Tuning a nanobody against a lichenan-specific enzyme IIB component

How does a binder grip a patch rich in alanine and glycine, with charged residues scattered around it? Small side chains offer little to bury, and polar groups must give up water before they can pair with anything else. That was the problem at this site on the lichenan-specific phosphotransferase enzyme IIB component from Bacillales. All structures and outcomes here were computed, and none was measured.

The target sequence was: MNILLVCAGGISTSILEKSIRDAFGPERADWKVEAHPVDQLEALIDDFDVVLLGPQIRHKLRAVEKTCAAKGKPCEVIDSRDYALSKGDKVLKRAIELAGA

The starting nanobody was: QVQLVESGGALVQPGGSLRLSCAASGFTVSTSYVRWYRQAPGKEREWVAVINGRTGFISYEDSVKGRFTISRDDARNTVYLQMNSLKPEDTAVYYCAKRVIDSNNRAEESWGQGTQVTVSS

The two are predicted to dock like this:
Amino acid sequence: MNILLVCAGGISTSILEKSIRDAFGPERADWKVEAHPVDQLEALIDDFDVVLLGPQIRHKLRAVEKTCAAKGKPCEVIDSRDYALSKGDKVLKRAIELAGA
Amino acid sequence: QVQLVESGGALVQPGGSLRLSCAASGFTVSTSYVRWYRQAPGKEREWVAVINGRTGFISYEDSVKGRFTISRDDARNTVYLQMNSLKPEDTAVYYCAKRVIDSNNRAEESWGQGTQVTVSS
């Protein structure tokens, strides 16, 4: 499974990205999670199964949802508490649920 | 186990209306994304509309926006596509689809058999 995190430009999500990757475990070694600026969504979306938005760009959800819908990809905003606390296991669990929604 | 059955396709005149149904089994439409696609002869399948059953989010491809309406009936576990102001370019086989997850947690689409819509004078 390939997880795309989209965020505002210049904002680091590397702690959450690493926390999600750490939650993969050895059985999911071929999975990936990548954080990119939201402006890169259209260029990258085909390589990913689900799209998660950082809470700082919640106001862009409607535009992201439209792009994702056209590509058959589910998307949602990351829970603000899980993002702030870098709860990679919770974000990963939600991404897996979203992928089969 | 997941199954989708499309129905309601017909021959209609330009400007006419038609309602397609997607009867779902093996999953609950009220907690799922359900998507409509269409495929015209000799063309690639294209996305038409989506409903997120859990949040109520709805989106349409630009060429059908304002003419098509996606909806659902949770009691019948069915998704609908109401098509108004039909044009010859809407002629296609219409499919509904639902994402499923395989044993490796990889997403794939489960498709219905399709229903033919023909718009012709």

Numbering runs sequentially along each chain, with no antibody scheme. Every edit was to the nanobody, and each mutant was compared with the baseline, meaning the best design up to that point.

Arg35Leu, in CDR1, scored far below the baseline. The arginine had rested against target Gly72, and with leucine the complex could not be modelled reliably. A glycine leaves its polar backbone exposed, which may suit a long side chain with a polar tip better than a short hydrocarbon.

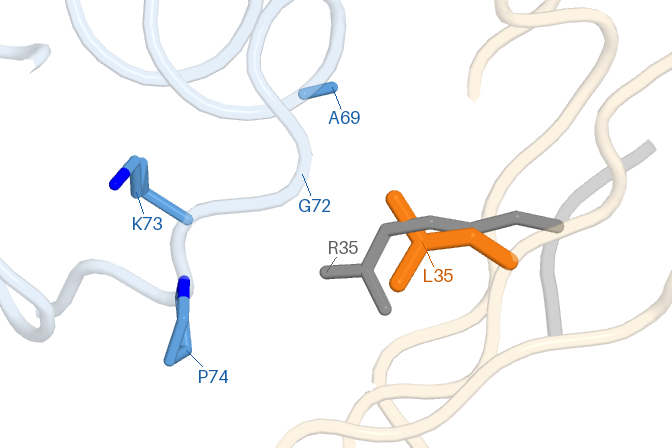
Arg35Leu is shown near target Ala69, Gly72, Lys73 and Pro74, with the old side chain gray, the new one orange and target residues blue. Each close-up shows one of several predicted models, with close polar atoms joined by dashes; the text counts only contacts that most of the models share.

Arg35Ile was also predicted to be very harmful. Where arginine had reached target Gly72, isoleucine gave no dependable binding arrangement. Moving the branch closer to the backbone restored neither length nor charge.

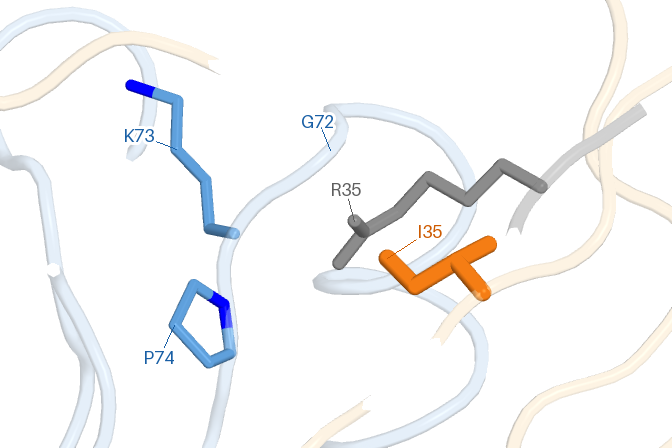
Arg35Ile is shown beside target Gly72, Lys73 and Pro74.

With Tyr33Ile, also in CDR1, the design scored far below the baseline. The tyrosine had lain against target Pro74 and Ala101 and hydrogen-bonded to the backbone of target Cys75. Isoleucine has neither a flat ring nor a hydroxyl, which may be why the mutant's placement became uncertain.

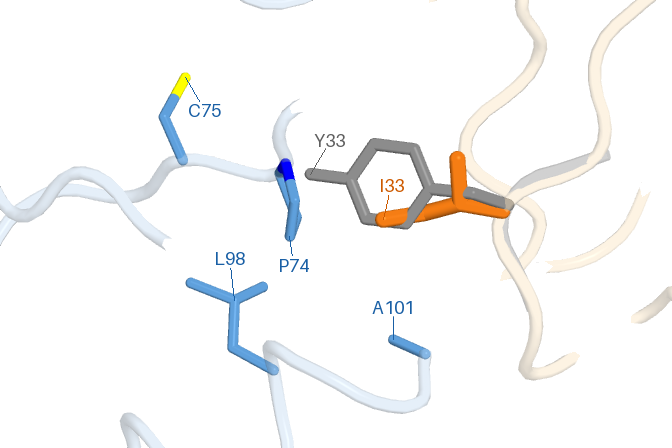
Tyr33Ile is overlaid on the baseline pose, near target Pro74, Cys75, Leu98 and Ala101.

The CDR2 edit Arg54Gly was predicted to do severe harm. Arginine had formed a salt bridge with target Glu76, although it also sat near the like charge of target Arg94. Glycine removed both interactions and left no convincing complex. The attraction may have outweighed the repulsion, or glycine may have loosened the loop.

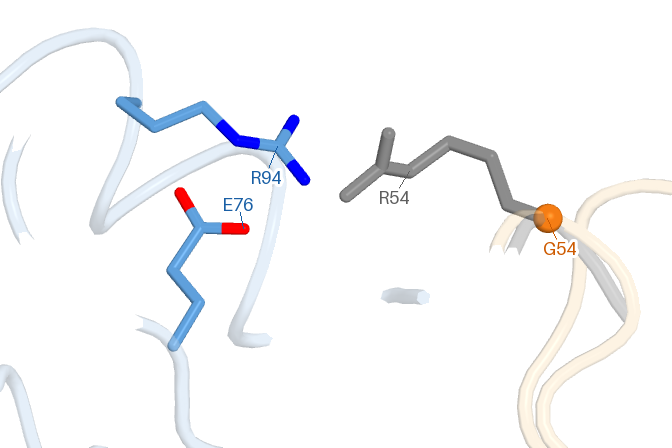
Arg54Gly is overlaid on the baseline pose, with target Glu76 and Arg94.

Arg99Trp, in CDR3, scored far below the baseline. This arginine had hydrogen-bonded to the target backbone at Asp49, Gly72 and Ala99 while leaning on target Pro74. The mutant could not be placed with confidence, plausibly because a rigid indole cannot reproduce arginine's spread of hydrogen-bond donors.

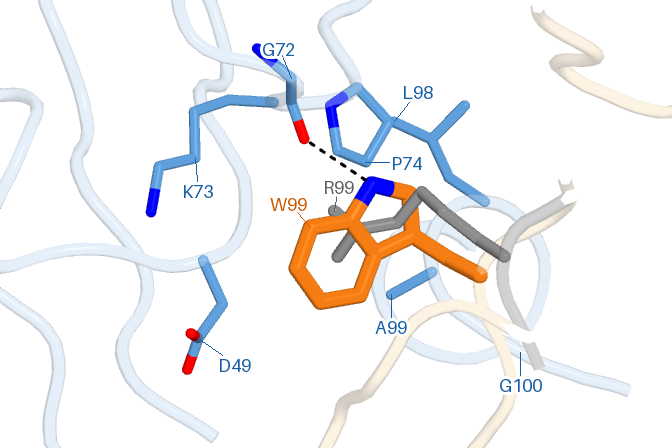
Arg99Trp is shown among target residues including Asp49, Gly72, Pro74 and Ala99.

Next door, Lys98Asn was predicted to be strongly harmful. Lysine had made a hydrogen bond to the backbone of target Gly100, and no reliable pose remained after the swap. Asparagine can also donate hydrogen bonds, but it is uncharged and was probably too short.

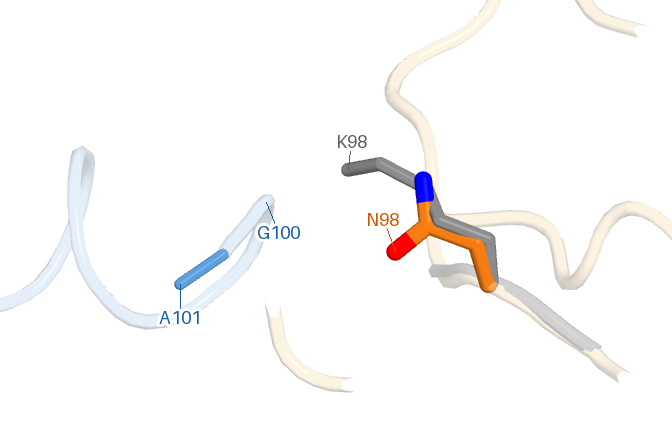
Lys98Asn is overlaid on the baseline pose, near target Gly100 and Ala101.

The Tyr33Met mutant scored far below the baseline and had no well-defined position on the target. Flexible methionine apparently could not replace tyrosine's fit against target Pro74 and Ala101, and it had no hydroxyl to offer target Cys75.

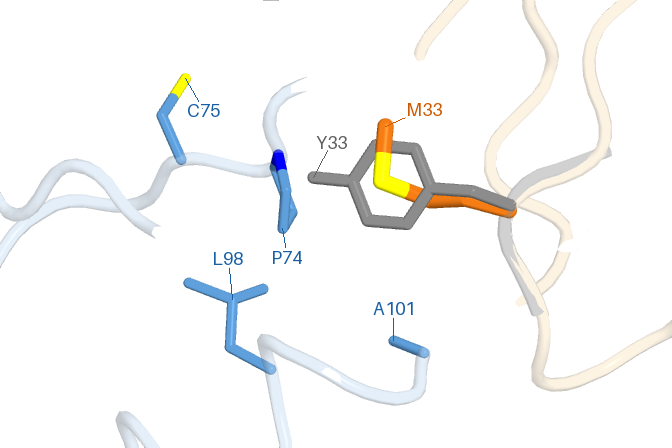
Tyr33Met is overlaid on the baseline pose, beside target Pro74, Cys75, Leu98 and Ala101.

Pairing Tyr33Ile with Arg35Glu was predicted to be very harmful. The original side chains had covered target Gly72, Pro74, Cys75 and Ala101, and without them the binding geometry was unresolved. Tyr33Ile had been damaging alone, so the cost of reversing the charge at position 35 could not be separated out.

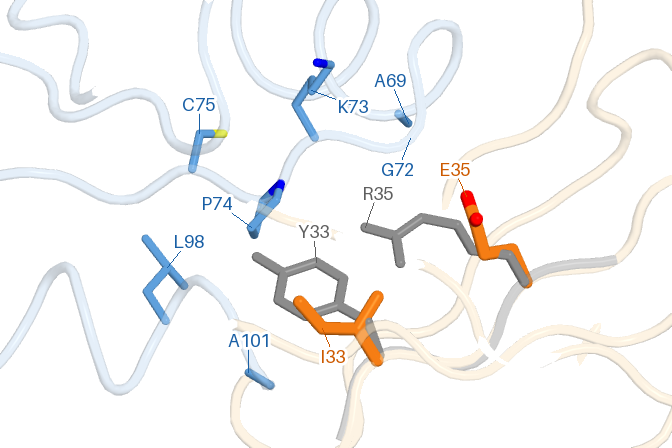
Tyr33Ile and Arg35Glu are overlaid on the baseline pose, near target Gly72, Pro74, Cys75 and Ala101.

Tyr33Arg likewise scored far below the baseline, giving no trustworthy model of the complex. Arginine has a flat end and can donate hydrogen bonds, but that was not enough. The surface at target Pro74, Cys75 and Ala101 seemed to prefer tyrosine's particular combination of ring and hydroxyl.

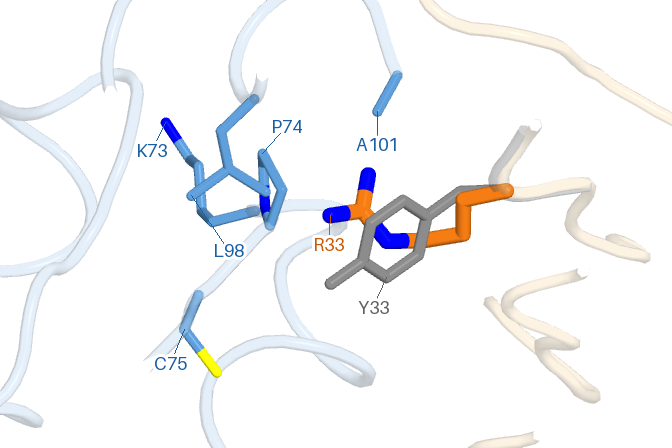
Tyr33Arg is overlaid on the baseline pose, with target Lys73, Pro74, Cys75, Leu98 and Ala101.

Ser32Val, in CDR1, scored above the baseline and was carried forward. Serine had only grazed target Ala101, whereas valine packed against it, a natural match for alanine's methyl group. Binder Tyr33 and Asn52 also gained hydrogen bonds to target Glu65, and Tyr33 now lay against that residue. Some of the benefit may therefore have come from a small resettling of the loops.

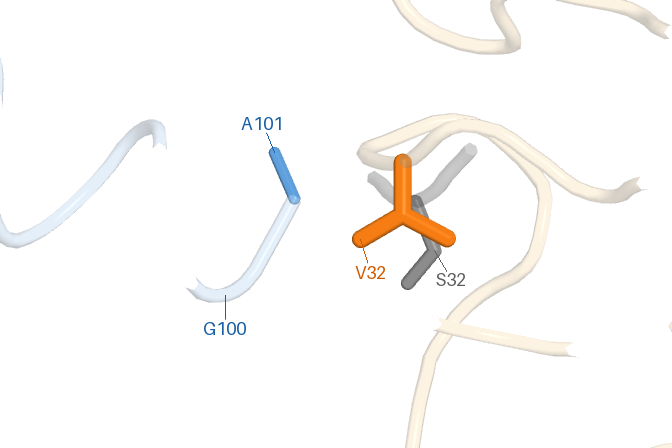
Ser32Val is shown next to target Gly100 and Ala101.

Adding Ala107Val in CDR3 was predicted to be harmless but no improvement, and it was not kept. Alanine had been in marginal contact with target Asp49 and Ala99, and valine sat more fully against Asp49. Meanwhile binder Tyr33 lost its packing with target Glu65, which may have cancelled the gain.

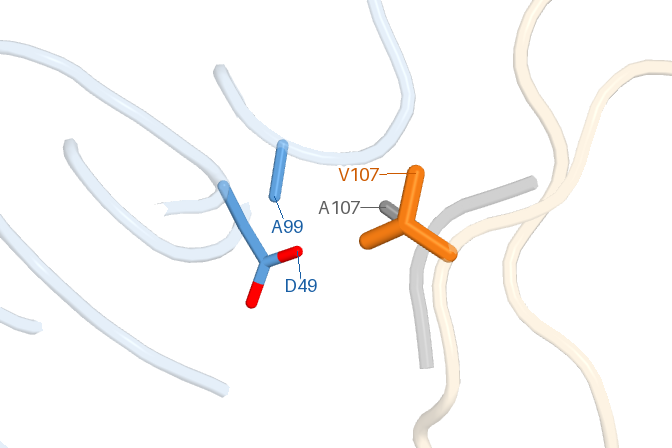
Ala107Val is shown with target Asp49 and Ala99.

Together, the CDR3 edits Val100Arg and Ile101Leu were predicted to be helpful, and both joined the baseline. Valine had made no consistent contact, and the new arginine just brushed target Gly100. Leucine covered target Ala99 and Gly100, as isoleucine had. Such similar contacts did not explain the gain, and neither edit could be credited alone.

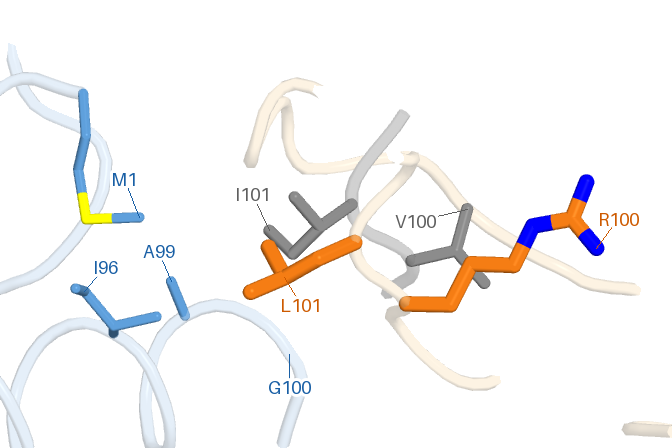
Val100Arg and Ile101Leu are shown near target Met1, Ile96, Ala99 and Gly100.

Ala107Val was then repeated on this baseline, scored above it, and was retained. A glancing contact with target Ala99 gave way to packing against target Asp49, and binder Val50 gained contact with target Ala69. No loss at binder Tyr33 accompanied the edit this time, suggesting that the value of the extra bulk depended on the surrounding loop.

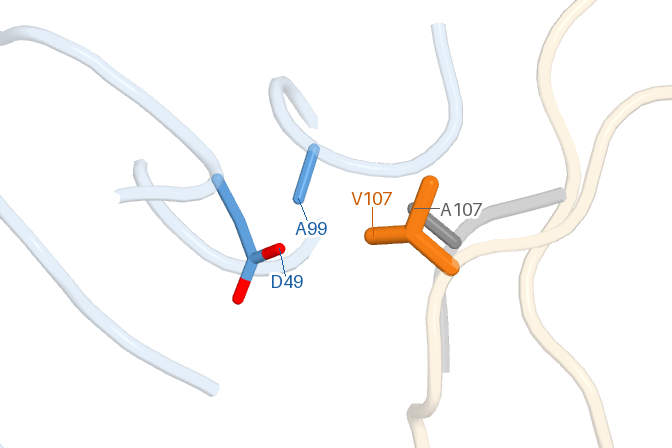
Ala107Val is shown beside target Asp49 and Ala99.

Arg35Asn scored far below the updated baseline. Arginine had still been lying against target Gly72, while asparagine made no lasting contact with the target. Since shorter polar and nonpolar replacements had both fared badly, arginine's reach, its charge, or both probably mattered.

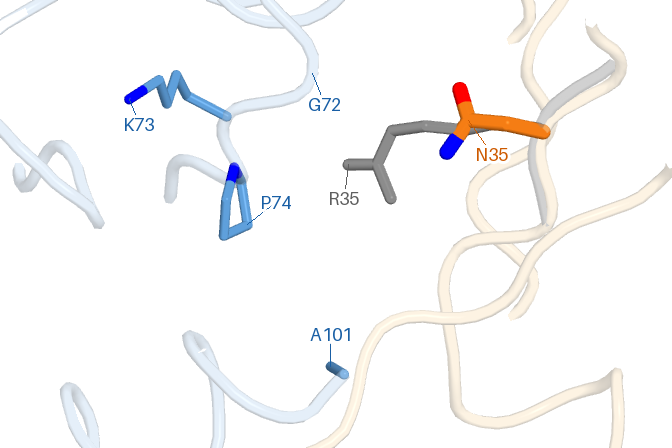
Arg35Asn is shown with target Gly72, Lys73, Pro74 and Ala101.

Combining Phe57Tyr in CDR2 with Asn105His in CDR3 was predicted to be severely harmful. Phenylalanine had rested on target Glu65 and Ala69, and asparagine on target Trp31, but the double mutant had no clear binding mode. Either the added hydroxyl or the larger histidine could have fitted poorly, and neither was tested alone.

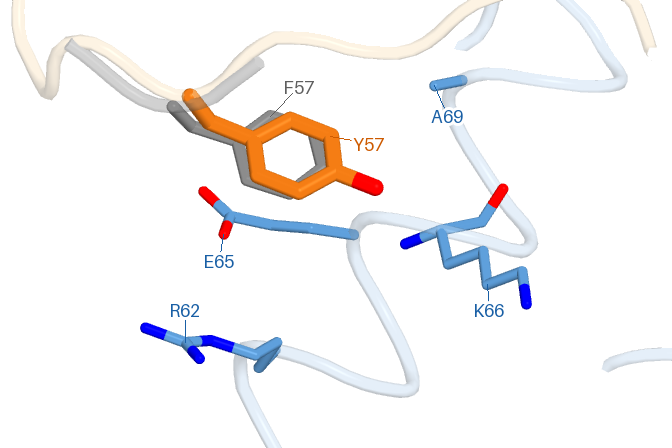
Phe57Tyr is shown near target Arg62, Glu65, Lys66 and Ala69.

Lys98Asn, tried on the current baseline, again scored far below it. As before, replacing the lysine that bonded to the backbone of target Gly100 left the pose in doubt. The gains made elsewhere had evidently not made this side chain dispensable.

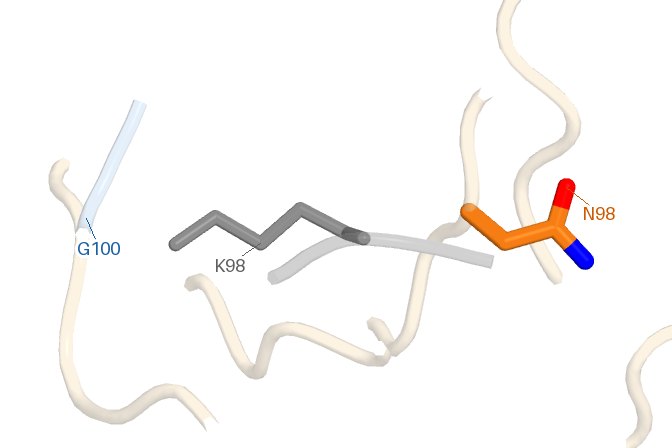
Lys98Asn is shown beside target Gly100.

The CDR3 edit Glu109Met was predicted to be helpful and became part of the baseline. Neither residue touched the target consistently, and binder Phe57 lost its contact with target Ala69, so the contacts did not account for the result. An effect on loop shape or overall charge was possible.

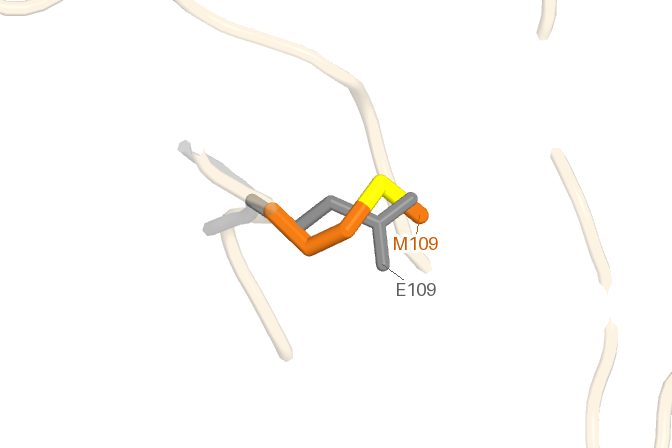
Glu109Met is shown with no target residue close enough to be drawn.

Arg99Ser scored far below the baseline. Serine hydrogen-bonded to the target backbone at Ala99 and Ala101, but gave up arginine's bonds to target Asp49 and Gly72 and its packing with target Pro74 and Gly100. Binder Leu101 also came away from target Ile96 and Gly100. In return, binder Asn105 made a backbone-to-backbone hydrogen bond with target Met1, and binder Arg106 settled against target Asp49 in a salt bridge. These new contacts apparently could not replace a side chain that tied separate target segments together.

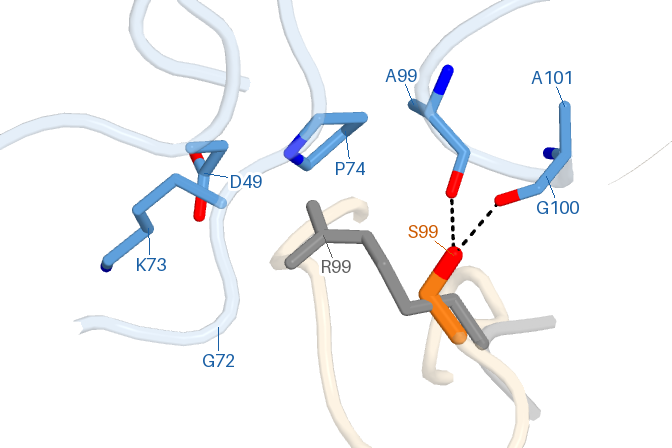
Arg99Ser is shown among target Asp49, Gly72, Lys73, Pro74, Ala99, Gly100 and Ala101.

Val107Tyr was predicted to be very harmful. Valine by then fitted against both Asp49 and Ala99 of the target, while the larger tyrosine hardly met either. The ring was probably too big to occupy the same space.

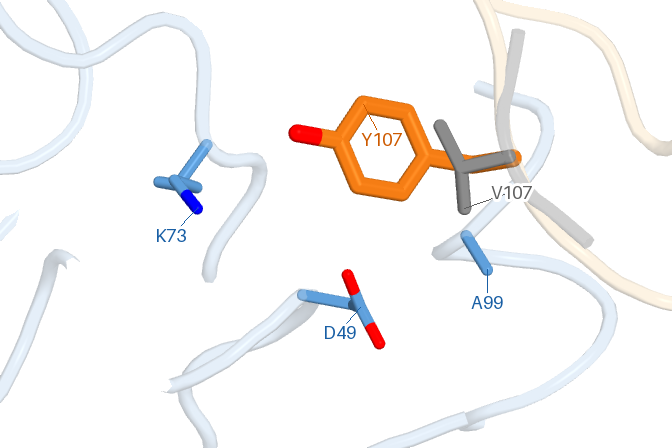
Val107Tyr is shown near target Asp49, Lys73 and Ala99.

The best design of the series carried Ser32Val, Val100Arg, Ile101Leu, Ala107Val and Glu109Met. It scored far above the start, and its interface was modelled with confidence.

Its sequence was: QVQLVESGGALVQPGGSLRLSCAASGFTVSTVYVRWYRQAPGKEREWVAVINGRTGFISYEDSVKGRFTISRDDARNTVYLQMNSLKPEDTAVYYCAKRRLDSNNRVEMSWGQGTQVTVSS

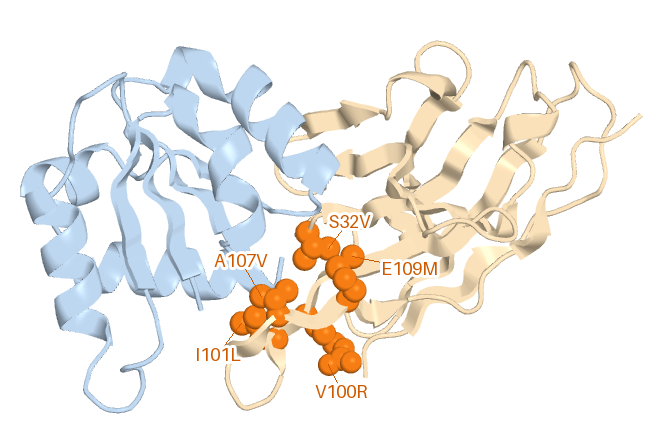
The whole final complex is shown with the target pale blue, the binder pale orange and the side chains that differ from the start as orange spheres.

For this target, the predictions favored long or aromatic side chains that reached exposed backbone. Binder Arg99 bonded to target Asp49, Gly72 and Ala99, binder Lys98 bonded to target Gly100, and binder Arg35 lay along target Gly72. Binder Tyr33 combined packing against target Pro74 and Ala101 with hydrogen bonds to target Cys75 and Glu65, while binder Arg54 supplied a positive charge opposite target Glu76.

Around that core, the predictions favored modest aliphatic residues: valine at binder position 32 against target Ala101 and, in a suitable loop context, valine at 107 against target Asp49 and Ala99. Binder Leu101, supported only jointly with Arg100, covered target Ile96, Ala99 and Gly100, and methionine was preferred to glutamate at binder position 109 without steady contact. Binder Trp47, Asn52 and Phe57 met the target helix spanning Glu65 to Ala70, and binder Asn105 met target Trp31, though none of these was varied alone. The changes predicted to cost the most were shortening or replacing the core arginines and lysine, substituting Tyr33, putting a large ring at 107, and combining Phe57Tyr with Asn105His.